The target is a bacterial response regulatory domain-containing protein: MKEIHILLIEDNEGDVILTLEALKEGKVKNRVTVINNGWDAWLFLKKEGRYFSVETPDLILLDINLPKLNGKEVLNKIKHDDLLKKIPVVILTTSSAENDVLDAYNLHANCYITKPVSYRDFADVVHKVGGFWNSTVTLPKNQV

The starting design was an 88-residue minibinder: EDHNPEEYPFNMKLTALDDDTYQATINIDDPDEGIERDITITITVLPDGDYDIDIDTEGDPIPEEDLIRIIAIGIAILFIYIRFYRRR

Predicted structure:
């Protein structure tokens, strides 16, 4: 039942829409803040300027291949901050080769997702999903 | 020098088991608290476009609120993964 706050750092309007639709159709209660450049994303995470009262996100989705912006620099800043480094970061990449480059710079993300080349496969999966766990996420088993 | 994988409060691995079955494996490892817990989320895409979601978890107890939040994050990520995975 608890809403998760997701920060999506992405400047490609098509990719933003696709990601927002997946999150909405995935039926996990969430709120998404979209920021289209690394500078504003950093200010948001530091709660500086107009972002002084924002809530810290539970999850960061970062497109490393932002034109005009250095996504590697944003990732580096996050991982060097004692509080922000605890936030899971998922990198949206165009290929697995980019993961190797980031690893060589010691810029590990919590997870990497390769972007699709076709919207059709995504639309089929998401569009046919019902409201399966719309307002409820329950534990499947008791713990020991 | 390498210390980044163990820094995260939870690590996540995403796997496509087959064309219709996708899995997130989440490992919670907090050495300061002495807590270890694994969460496995499996989503199967059904022929009519519906989903079957199986969640299995094992390990040290953690507050239910935190466990639910981590599972919700995992499900959200896994849906994005499914959306993005379909490359040839």
């Amino acid at each position: 039942m608890k809403e998760i706050h997701i920060l999506l750092i992405e400047d490609n309007e098509g990719d933003v829409i696709l990601t927002l639709e997946a999150l909405k159709e995935g039926k996990v209660k969430n709120r998404v803040t979209v920021i289209n450049n690394g500078w504003d994303a950093w200010l948001f995470l530091k709660k500086e300027g107009r972002y002084f009262s924002v809530e810290t996100p539970d999850l960061i989705l970062l497109d490393i291949n932002l034109p005009k912006l250095n996504g590697k620099e944003v990732l580096n800043k996050i991982k060097h901050d004692d509080l922000l480094k605890k936030i899971p970061v998922v990198i949206l990449t165009t290929s697995s080769a980019e993961n190797d480059v980031l690893d060589a710079y010691n810029l590990h993300a919590n997870c990497y997702i390769t972007k699709p080349v076709s919207y059709r496969d995504f639309a089929d999966v998401v569009h046919k999903v019902g409201g399966f766990w719309n307002s409820t996420v329950t534990l499947p088993k008791n713990q020991v | 020098e390498d210390h980044n994988p163990e820094e995260y409060p939870f690590n996540m691995k995403l796997t496509a088991l087959d064309d219709d079955t996708y899995q997130a494996t989440i490992n919670i490892d907090d050495p300061d608290e002495g807590i270890e817990r694994d969460i496995t989320i499996t989503i199967t895409v059904l022929p009519d476009g519906d989903y079957d979601i199986d969640i299995d978890t094992e390990g040290d107890p953690i507050p239910e609120e935190d466990l639910i939040r981590i599972i919700a994050i995992g499900i959200a990520i896994l849906f994005i993964y499914i959306r993005f995975y379909r490359r040839r």

The site was a largely nonpolar surface including target Ile4, Leu23, Val28, Leu59, Leu61 and Ile113. The binder's helix lay across it, presenting Ile73, Ile77, Ile80 and Phe84, while binder Glu65 and Arg69 formed salt bridges with target Lys2 and Asp58. The binder's first strand ran beside target Asn110 and Cys111. Nothing here rests on binding measurements; every structure and effect is a prediction.

## Trial 1: I73H

I73H was predicted to be strongly deleterious relative to the start. In the binder's helix, Ile73 had rested against target Ile4, Asp58 and Leu59, whereas the variant could not be placed reliably. A polar imidazole ring probably suited this mostly aliphatic patch poorly.

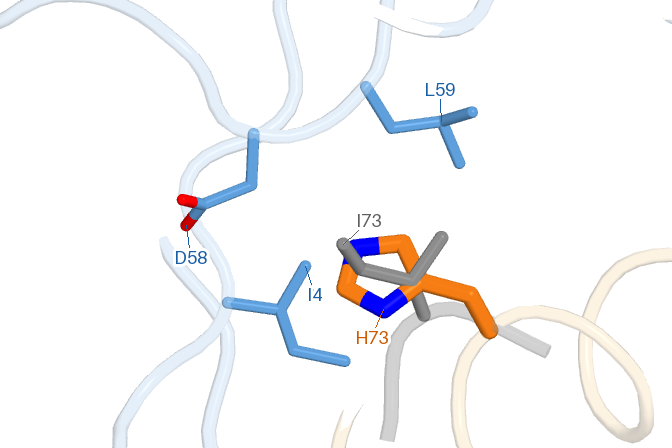
I73H, with the old side chain in gray, the new one in orange, and target Ile4, Asp58 and Leu59 in blue. Only one of the repeated predictions is pictured each time, with dashes for its possible hydrogen bonds; the text goes by what most predictions agree on, which may be fewer bonds.

## Trial 2: I55N

With I55N, predicted binding was much weaker. Binder Ile55, in the fourth strand, had no persistent target contact, yet the variant's pose was uncertain. Replacing a hydrocarbon with an amide may have disturbed the binder's own packing.

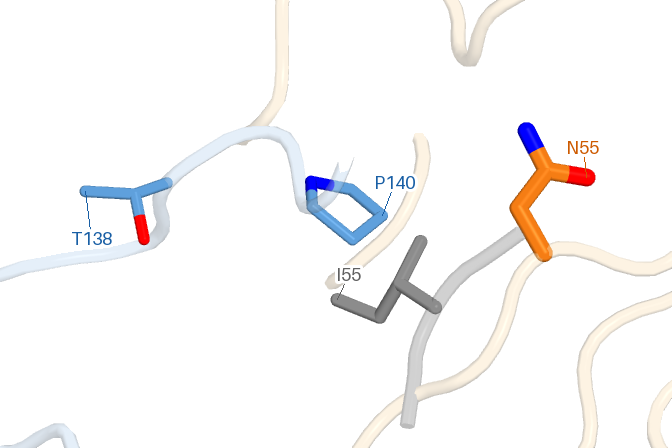
I55N overlaid on the earlier pose, with target Thr138 and Pro140.

## Trial 3: I82W

I82W was predicted to be very harmful. Ile82 of the binder's helix had not engaged the target consistently, and no dependable pose emerged with tryptophan. The large indole may have been hard to accommodate, although the contacts offered no explanation.

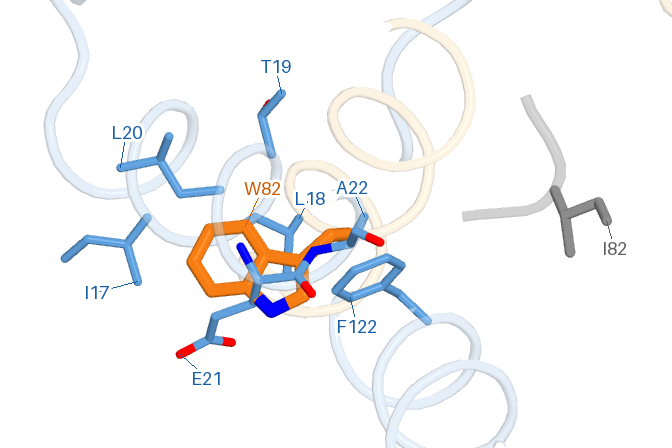
I82W overlaid on the earlier pose, with target Leu18, Glu21, Ala22 and Phe122.

## Trial 4: M12Y/A76M/F79H/R86G

M12Y/A76M/F79H/R86G weakened predicted binding. Binder Met12 had grazed target Asn110 and Cys111, and binder Ala76 had just reached target Ile4, Leu23 and Val28. Binder Phe79 had lain against target Gly26, while binder Arg86 had no regular partner. The new pose was uncertain, and no single substitution could be blamed.

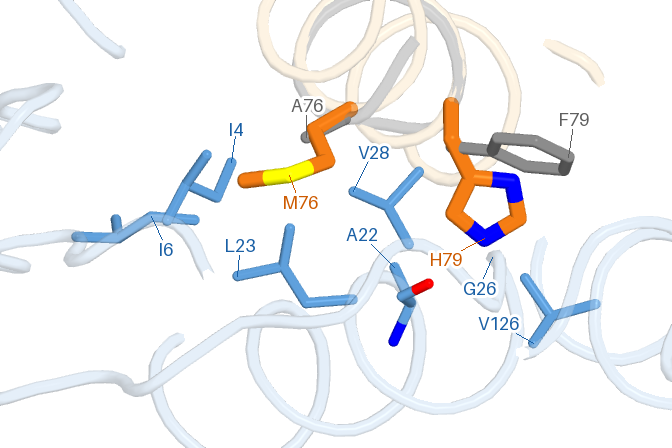
A76M and F79H overlaid on the earlier pose, with target Ile4, Leu23, Gly26 and Val28.

## Trial 5: N4E

N4E was predicted to be deleterious. It added negative charge at a binder loop position with no lasting target contact, and the variant lacked a reliable pose. The contacts did not account for the loss.

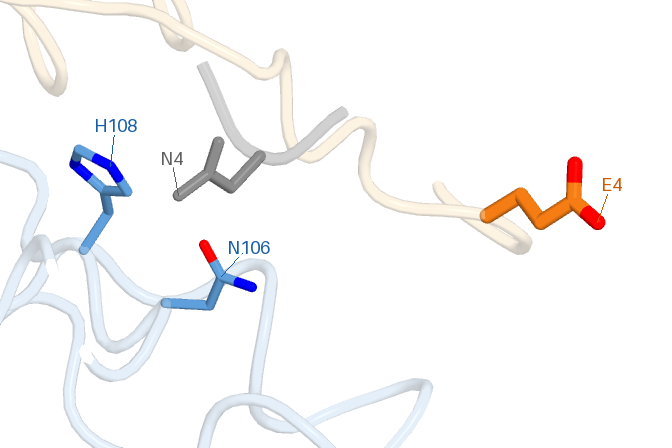
N4E overlaid on the earlier pose, with target Asn106 and His108.

## Trial 6: H3E/L14I/E36N/F84W

For H3E/L14I/E36N/F84W, predicted binding was weaker. Binder His3 and Glu36 had no steady partners, but binder Leu14 had met target Cys111 and Ile113, and binder Phe84 had covered target Ile113, Lys115 and Pro116. Altered branching or a larger ring could have spoiled this fit, but the unresolved pose left the cause open.

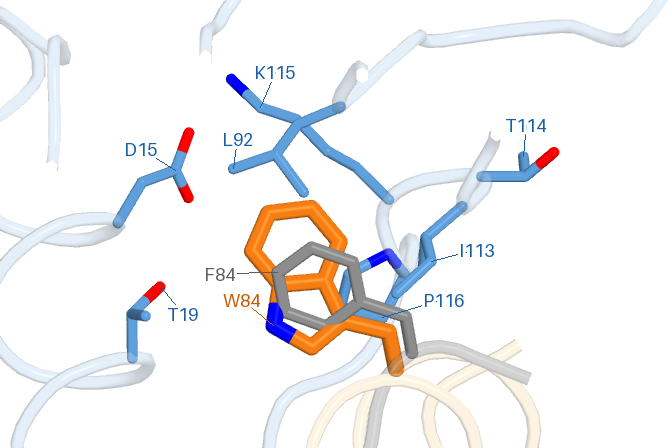
F84W overlaid on the earlier pose, with target Ile113, Lys115 and Pro116.

## Trial 7: A76L

A76L was predicted to be highly beneficial, and this variant replaced the start as the running best. Where alanine had only brushed target Ile4, Leu23 and Val28, leucine reached out from the binder's helix to pack against them and target Asn30. Binder Phe79 also gained contact with target Glu25. The longer side chain apparently filled a hydrophobic hollow that a methyl group had left mostly empty.

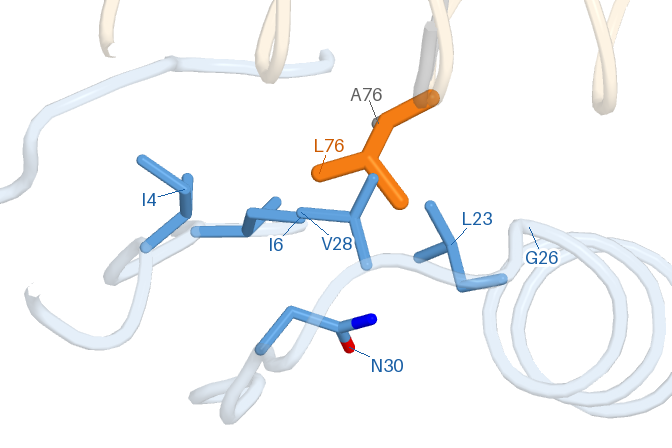
A76L with target Ile4, Leu23, Val28 and Asn30.

## Trial 8: Y8F/L14P/L76A/Y81F

Against the new running best, Y8F/L14P/L76A/Y81F was predicted to be harmful. Restoring binder Ala76 gave up the leucine's close packing. Binder Pro14 kept target Cys111 but lost Ile113, and proline generally suits strands poorly. Binder Phe81 still met target Ile113, and binder position 8 remained unengaged. The changes at 14 and 76 were plausible causes, though neither was isolated here.

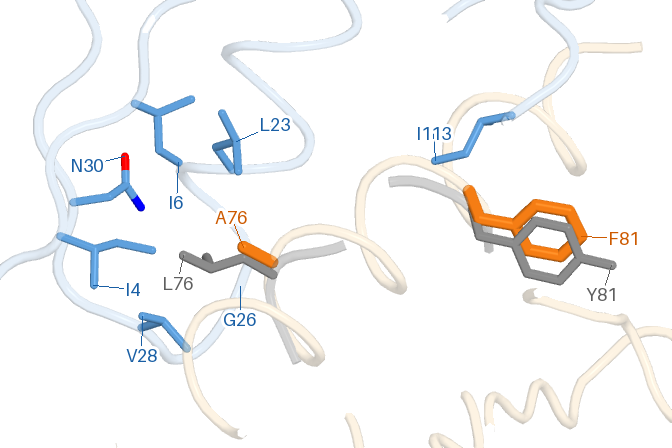
L76A and Y81F with target Ile4, Leu23, Val28 and Ile113.

## Trial 9: Y81W

Y81W gave weaker predicted binding. Either ring at this helix position lay against target Ile113, but with tryptophan, binder Leu14 lost target Ile113 and binder Arg87 lost target Leu18. The extra bulk seemed to disturb other packing without finding a new partner.

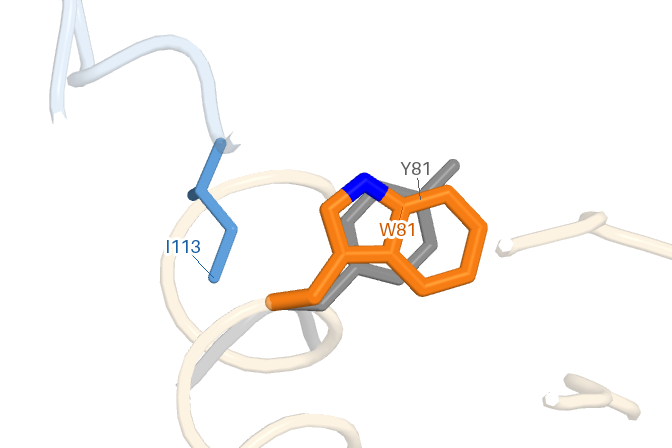
Y81W with target Ile113.

## Trial 10: Y8L/M12L/I68R/L76V

Y8L/M12L/I68R/L76V was predicted to be severely deleterious. Binder Val76 retained only target Val28, suggesting that valine was too short for the hollow, though the other substitutions may have contributed. Binder Leu12 preserved the contacts with target Asn110 and Cys111, binder Leu8 skimmed the target loop around Ala109, and binder Arg68 met target Met1 more loosely than isoleucine had.

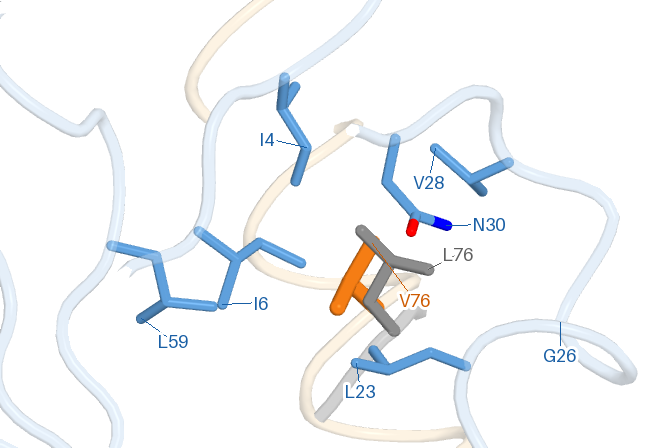
L76V with target Ile4, Leu23, Val28 and Asn30.

## Trial 11: Y8D/A72L/F79K/Y81F

Predicted binding was weaker with Y8D/A72L/F79K/Y81F. The pose shifted, and binder Asp8 gained a salt bridge to target Lys79 and a hydrogen bond to target Asn110. Binder Lys79 exchanged packing against target Glu25 and Gly26 for a hydrogen bond to the Glu25 backbone. Binder Leu72 lost target Met1, while binder Phe81 kept target Ile113. The added polar contacts apparently did not offset the other changes.

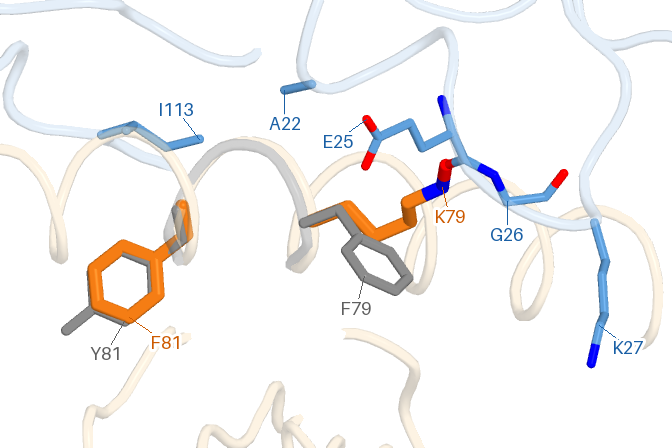
F79K and Y81F with target Glu25, Gly26 and Ile113.

## Trial 12: I68Q

I68Q was predicted to be helpful and joined A76L in the running best. Glutamine at this helix position touched target Met1 more lightly than isoleucine had, while neighbouring binder Arg69 regained its salt bridge with target Asp58. A neutral polar side chain may have suited this edge of the interface, although the contacts did not establish why.

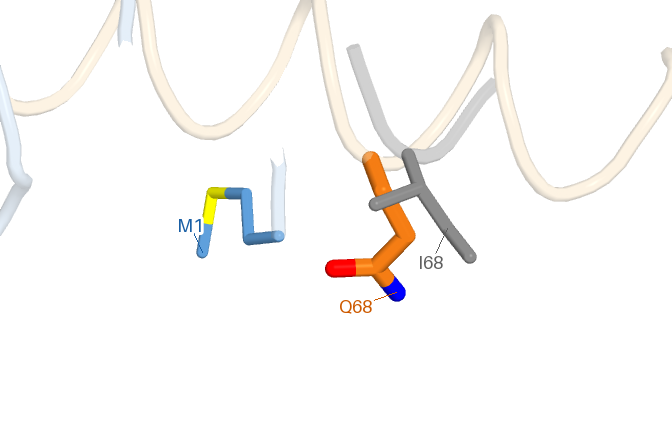
I68Q with target Met1.

## Trial 13: F84R

F84R made predicted binding far weaker. In the running best, binder Phe84 sat among target Leu18, Thr19, Ile113, Lys115 and Pro116. Arginine instead paired with target Glu10 and leaned on target Leu92 as the binder shifted, and binder Arg69 lost its salt bridge. The new ion pair seemed a poor replacement for broad aromatic packing.

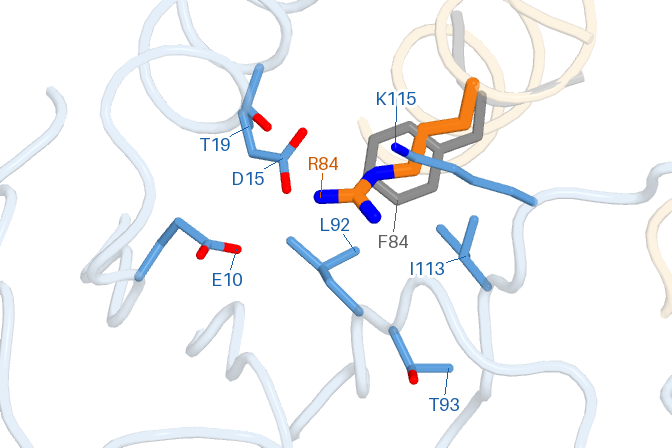
F84R, with the old binder overlaid on the new pose, and target Glu10, Leu92 and Ile113.

## Trial 14: F84D

F84D was predicted to be very harmful. The pose moved, and aspartate kept only target Pro116 from the ring's former partners. Since both charges fared badly, this position probably depended on nonpolar surface of a suitable shape.

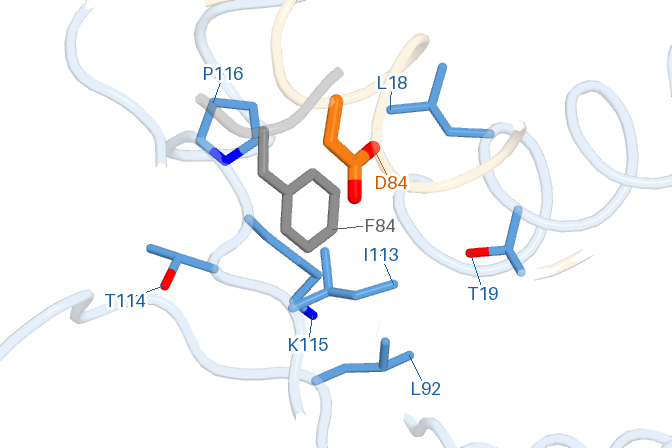
F84D with target Leu18, Thr19, Ile113 and Pro116.

## Trial 15: A72V/L76T/F79R/F84M

With A72V/L76T/F79R/F84M, predicted binding was much weaker. The small, polar binder Thr76 merely skimmed the hollow, and binder Met84 gained target Leu92 but lost Thr19 and Ile113. Binder Val72 traded target Val28 for Met1, while binder Arg79 hydrogen-bonded to the backbone of target Glu25. Poorer packing at 76 and 84 was a likely factor, but the effects could not be separated.

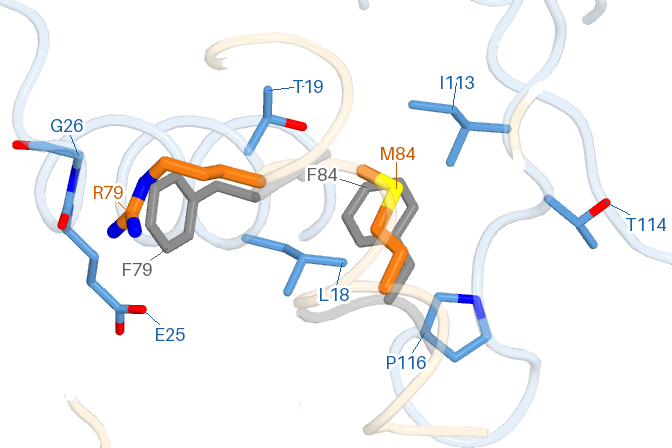
F84M and F79R with target Leu18, Glu25, Ile113 and Pro116.

## Trial 16: L76Y

L76Y was predicted to be strongly deleterious. Leucine had fitted among target Ile4, Leu23, Val28 and Asn30, whereas tyrosine yielded no trustworthy pose. Its rigid, hydroxyl-bearing ring was probably too large or too polar for that space.

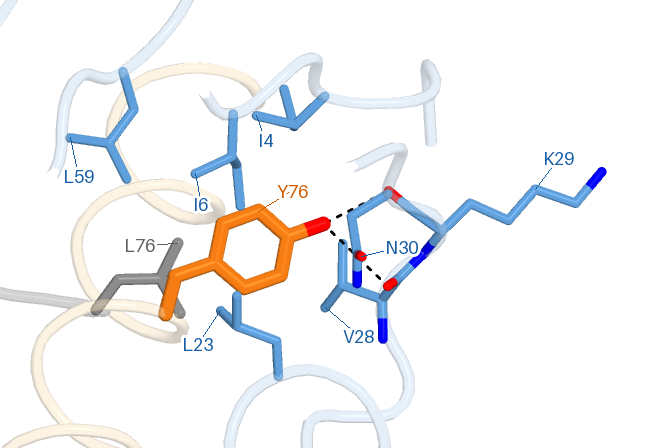
L76Y with target Ile4, Leu23, Val28 and Asn30.

## Trial 17: I80R

I80R sharply weakened predicted binding. Ile80 of the binder's helix had nestled against target Leu23, Leu61 and Ile113, and the variant could not be positioned with confidence. Burying a charge among these aliphatic side chains would presumably have been costly.

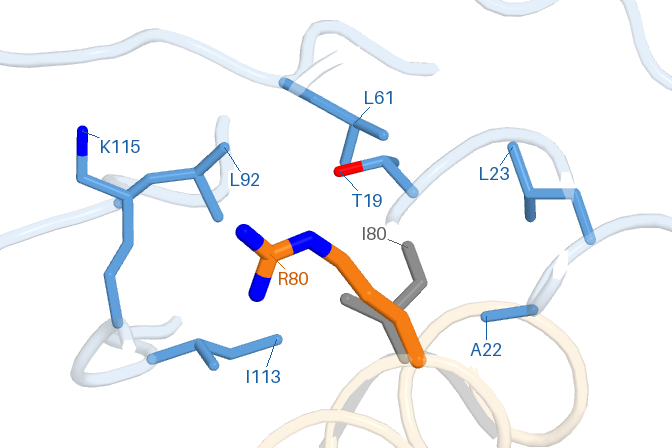
I80R overlaid on the earlier pose, with target Leu23, Leu61 and Ile113.

## Trial 18: E7K/M12A/Y51G/R87I

E7K/M12A/Y51G/R87I was predicted to be beneficial, and all four substitutions entered the running best. Binder Ile87 kept target Leu18 and Pro116, now without a charge beside these nonpolar residues. Binder Ala12 retained the backbone hydrogen bond to target Asn110 and the packing against Cys111. Binder Lys7 lost contact with target Lys86, and binder Gly51 gave up tyrosine's hydrogen bond to target Glu25.

The pose shifted, bringing binder Val45 and Phe79 against target Trp133 and breaking the salt bridge of binder Arg69. Removing the tyrosine may have made room for that tryptophan, but no substitution could be credited alone.

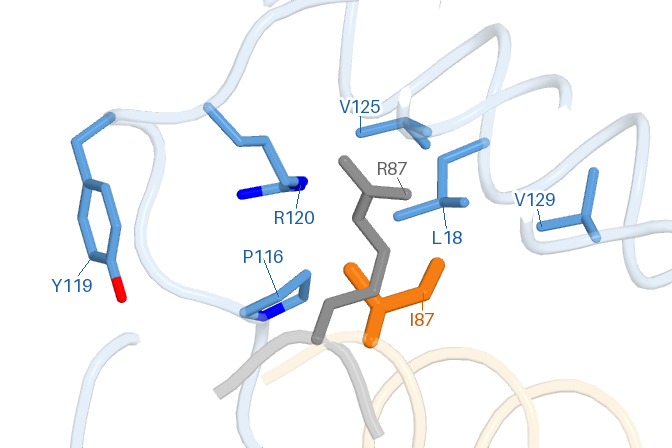
R87I with target Leu18, Pro116 and Tyr119.

## Trial 19: D50F

D50F was predicted to be roughly neutral and was not carried forward. In the binder's fourth strand, aspartate had lacked a steady partner, and phenylalanine only brushed target Glu25. Gains elsewhere, including binder Ile87 against target Tyr119, may have balanced losses such as binder Phe79 against target Trp133.

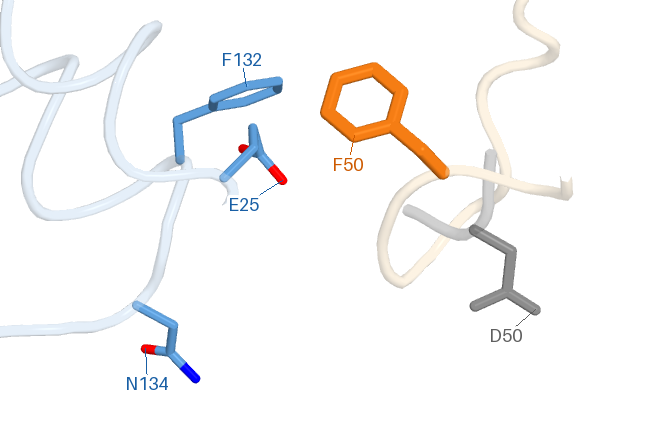
D50F with target Glu25, Phe132 and Asn134.

## The overall best and the target's preferences

The overall best carried E7K/M12A/Y51G/I68Q/A76L/R87I, with a confidently modelled interface and far stronger predicted binding than the start: EDHNPEKYPFNAKLTALDDDTYQATINIDDPDEGIERDITITITVLPDGDGDIDIDTEGDPIPEEDLQRIIAIGILILFIYIRFYRIR

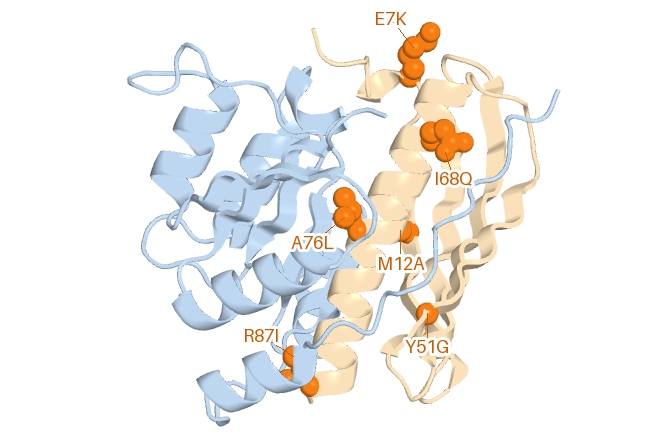
The final complex, with the target in pale blue, the binder in pale orange and side chains that differ from the start as orange spheres.

The predictions favored a closely fitted hydrophobic helix face. This meant isoleucine at binder 73 against target Ile4 and Leu59, isoleucine at binder 80 against target Leu23, Leu61 and Ile113, and phenylalanine at binder 84 between target Leu18 and Pro116. At binder 76, beside target Ile4, Leu23 and Val28, leucine was strongly preferred to both alanine and tyrosine.

Around this core, the binder's first strand hydrogen-bonded through its backbone to target Asn110, and binder Val45, Phe79 and Ile82 met target Trp133. Glutamine was favored over isoleucine at binder 68, and tyrosine over tryptophan at 81. Isoleucine was worth keeping at binder 55 and 82, although neither had a steady target contact at first. Above all, the predictions argued against charged or polar side chains in the core, oversized rings along the helix, and exchanging nonpolar packing for salt bridges.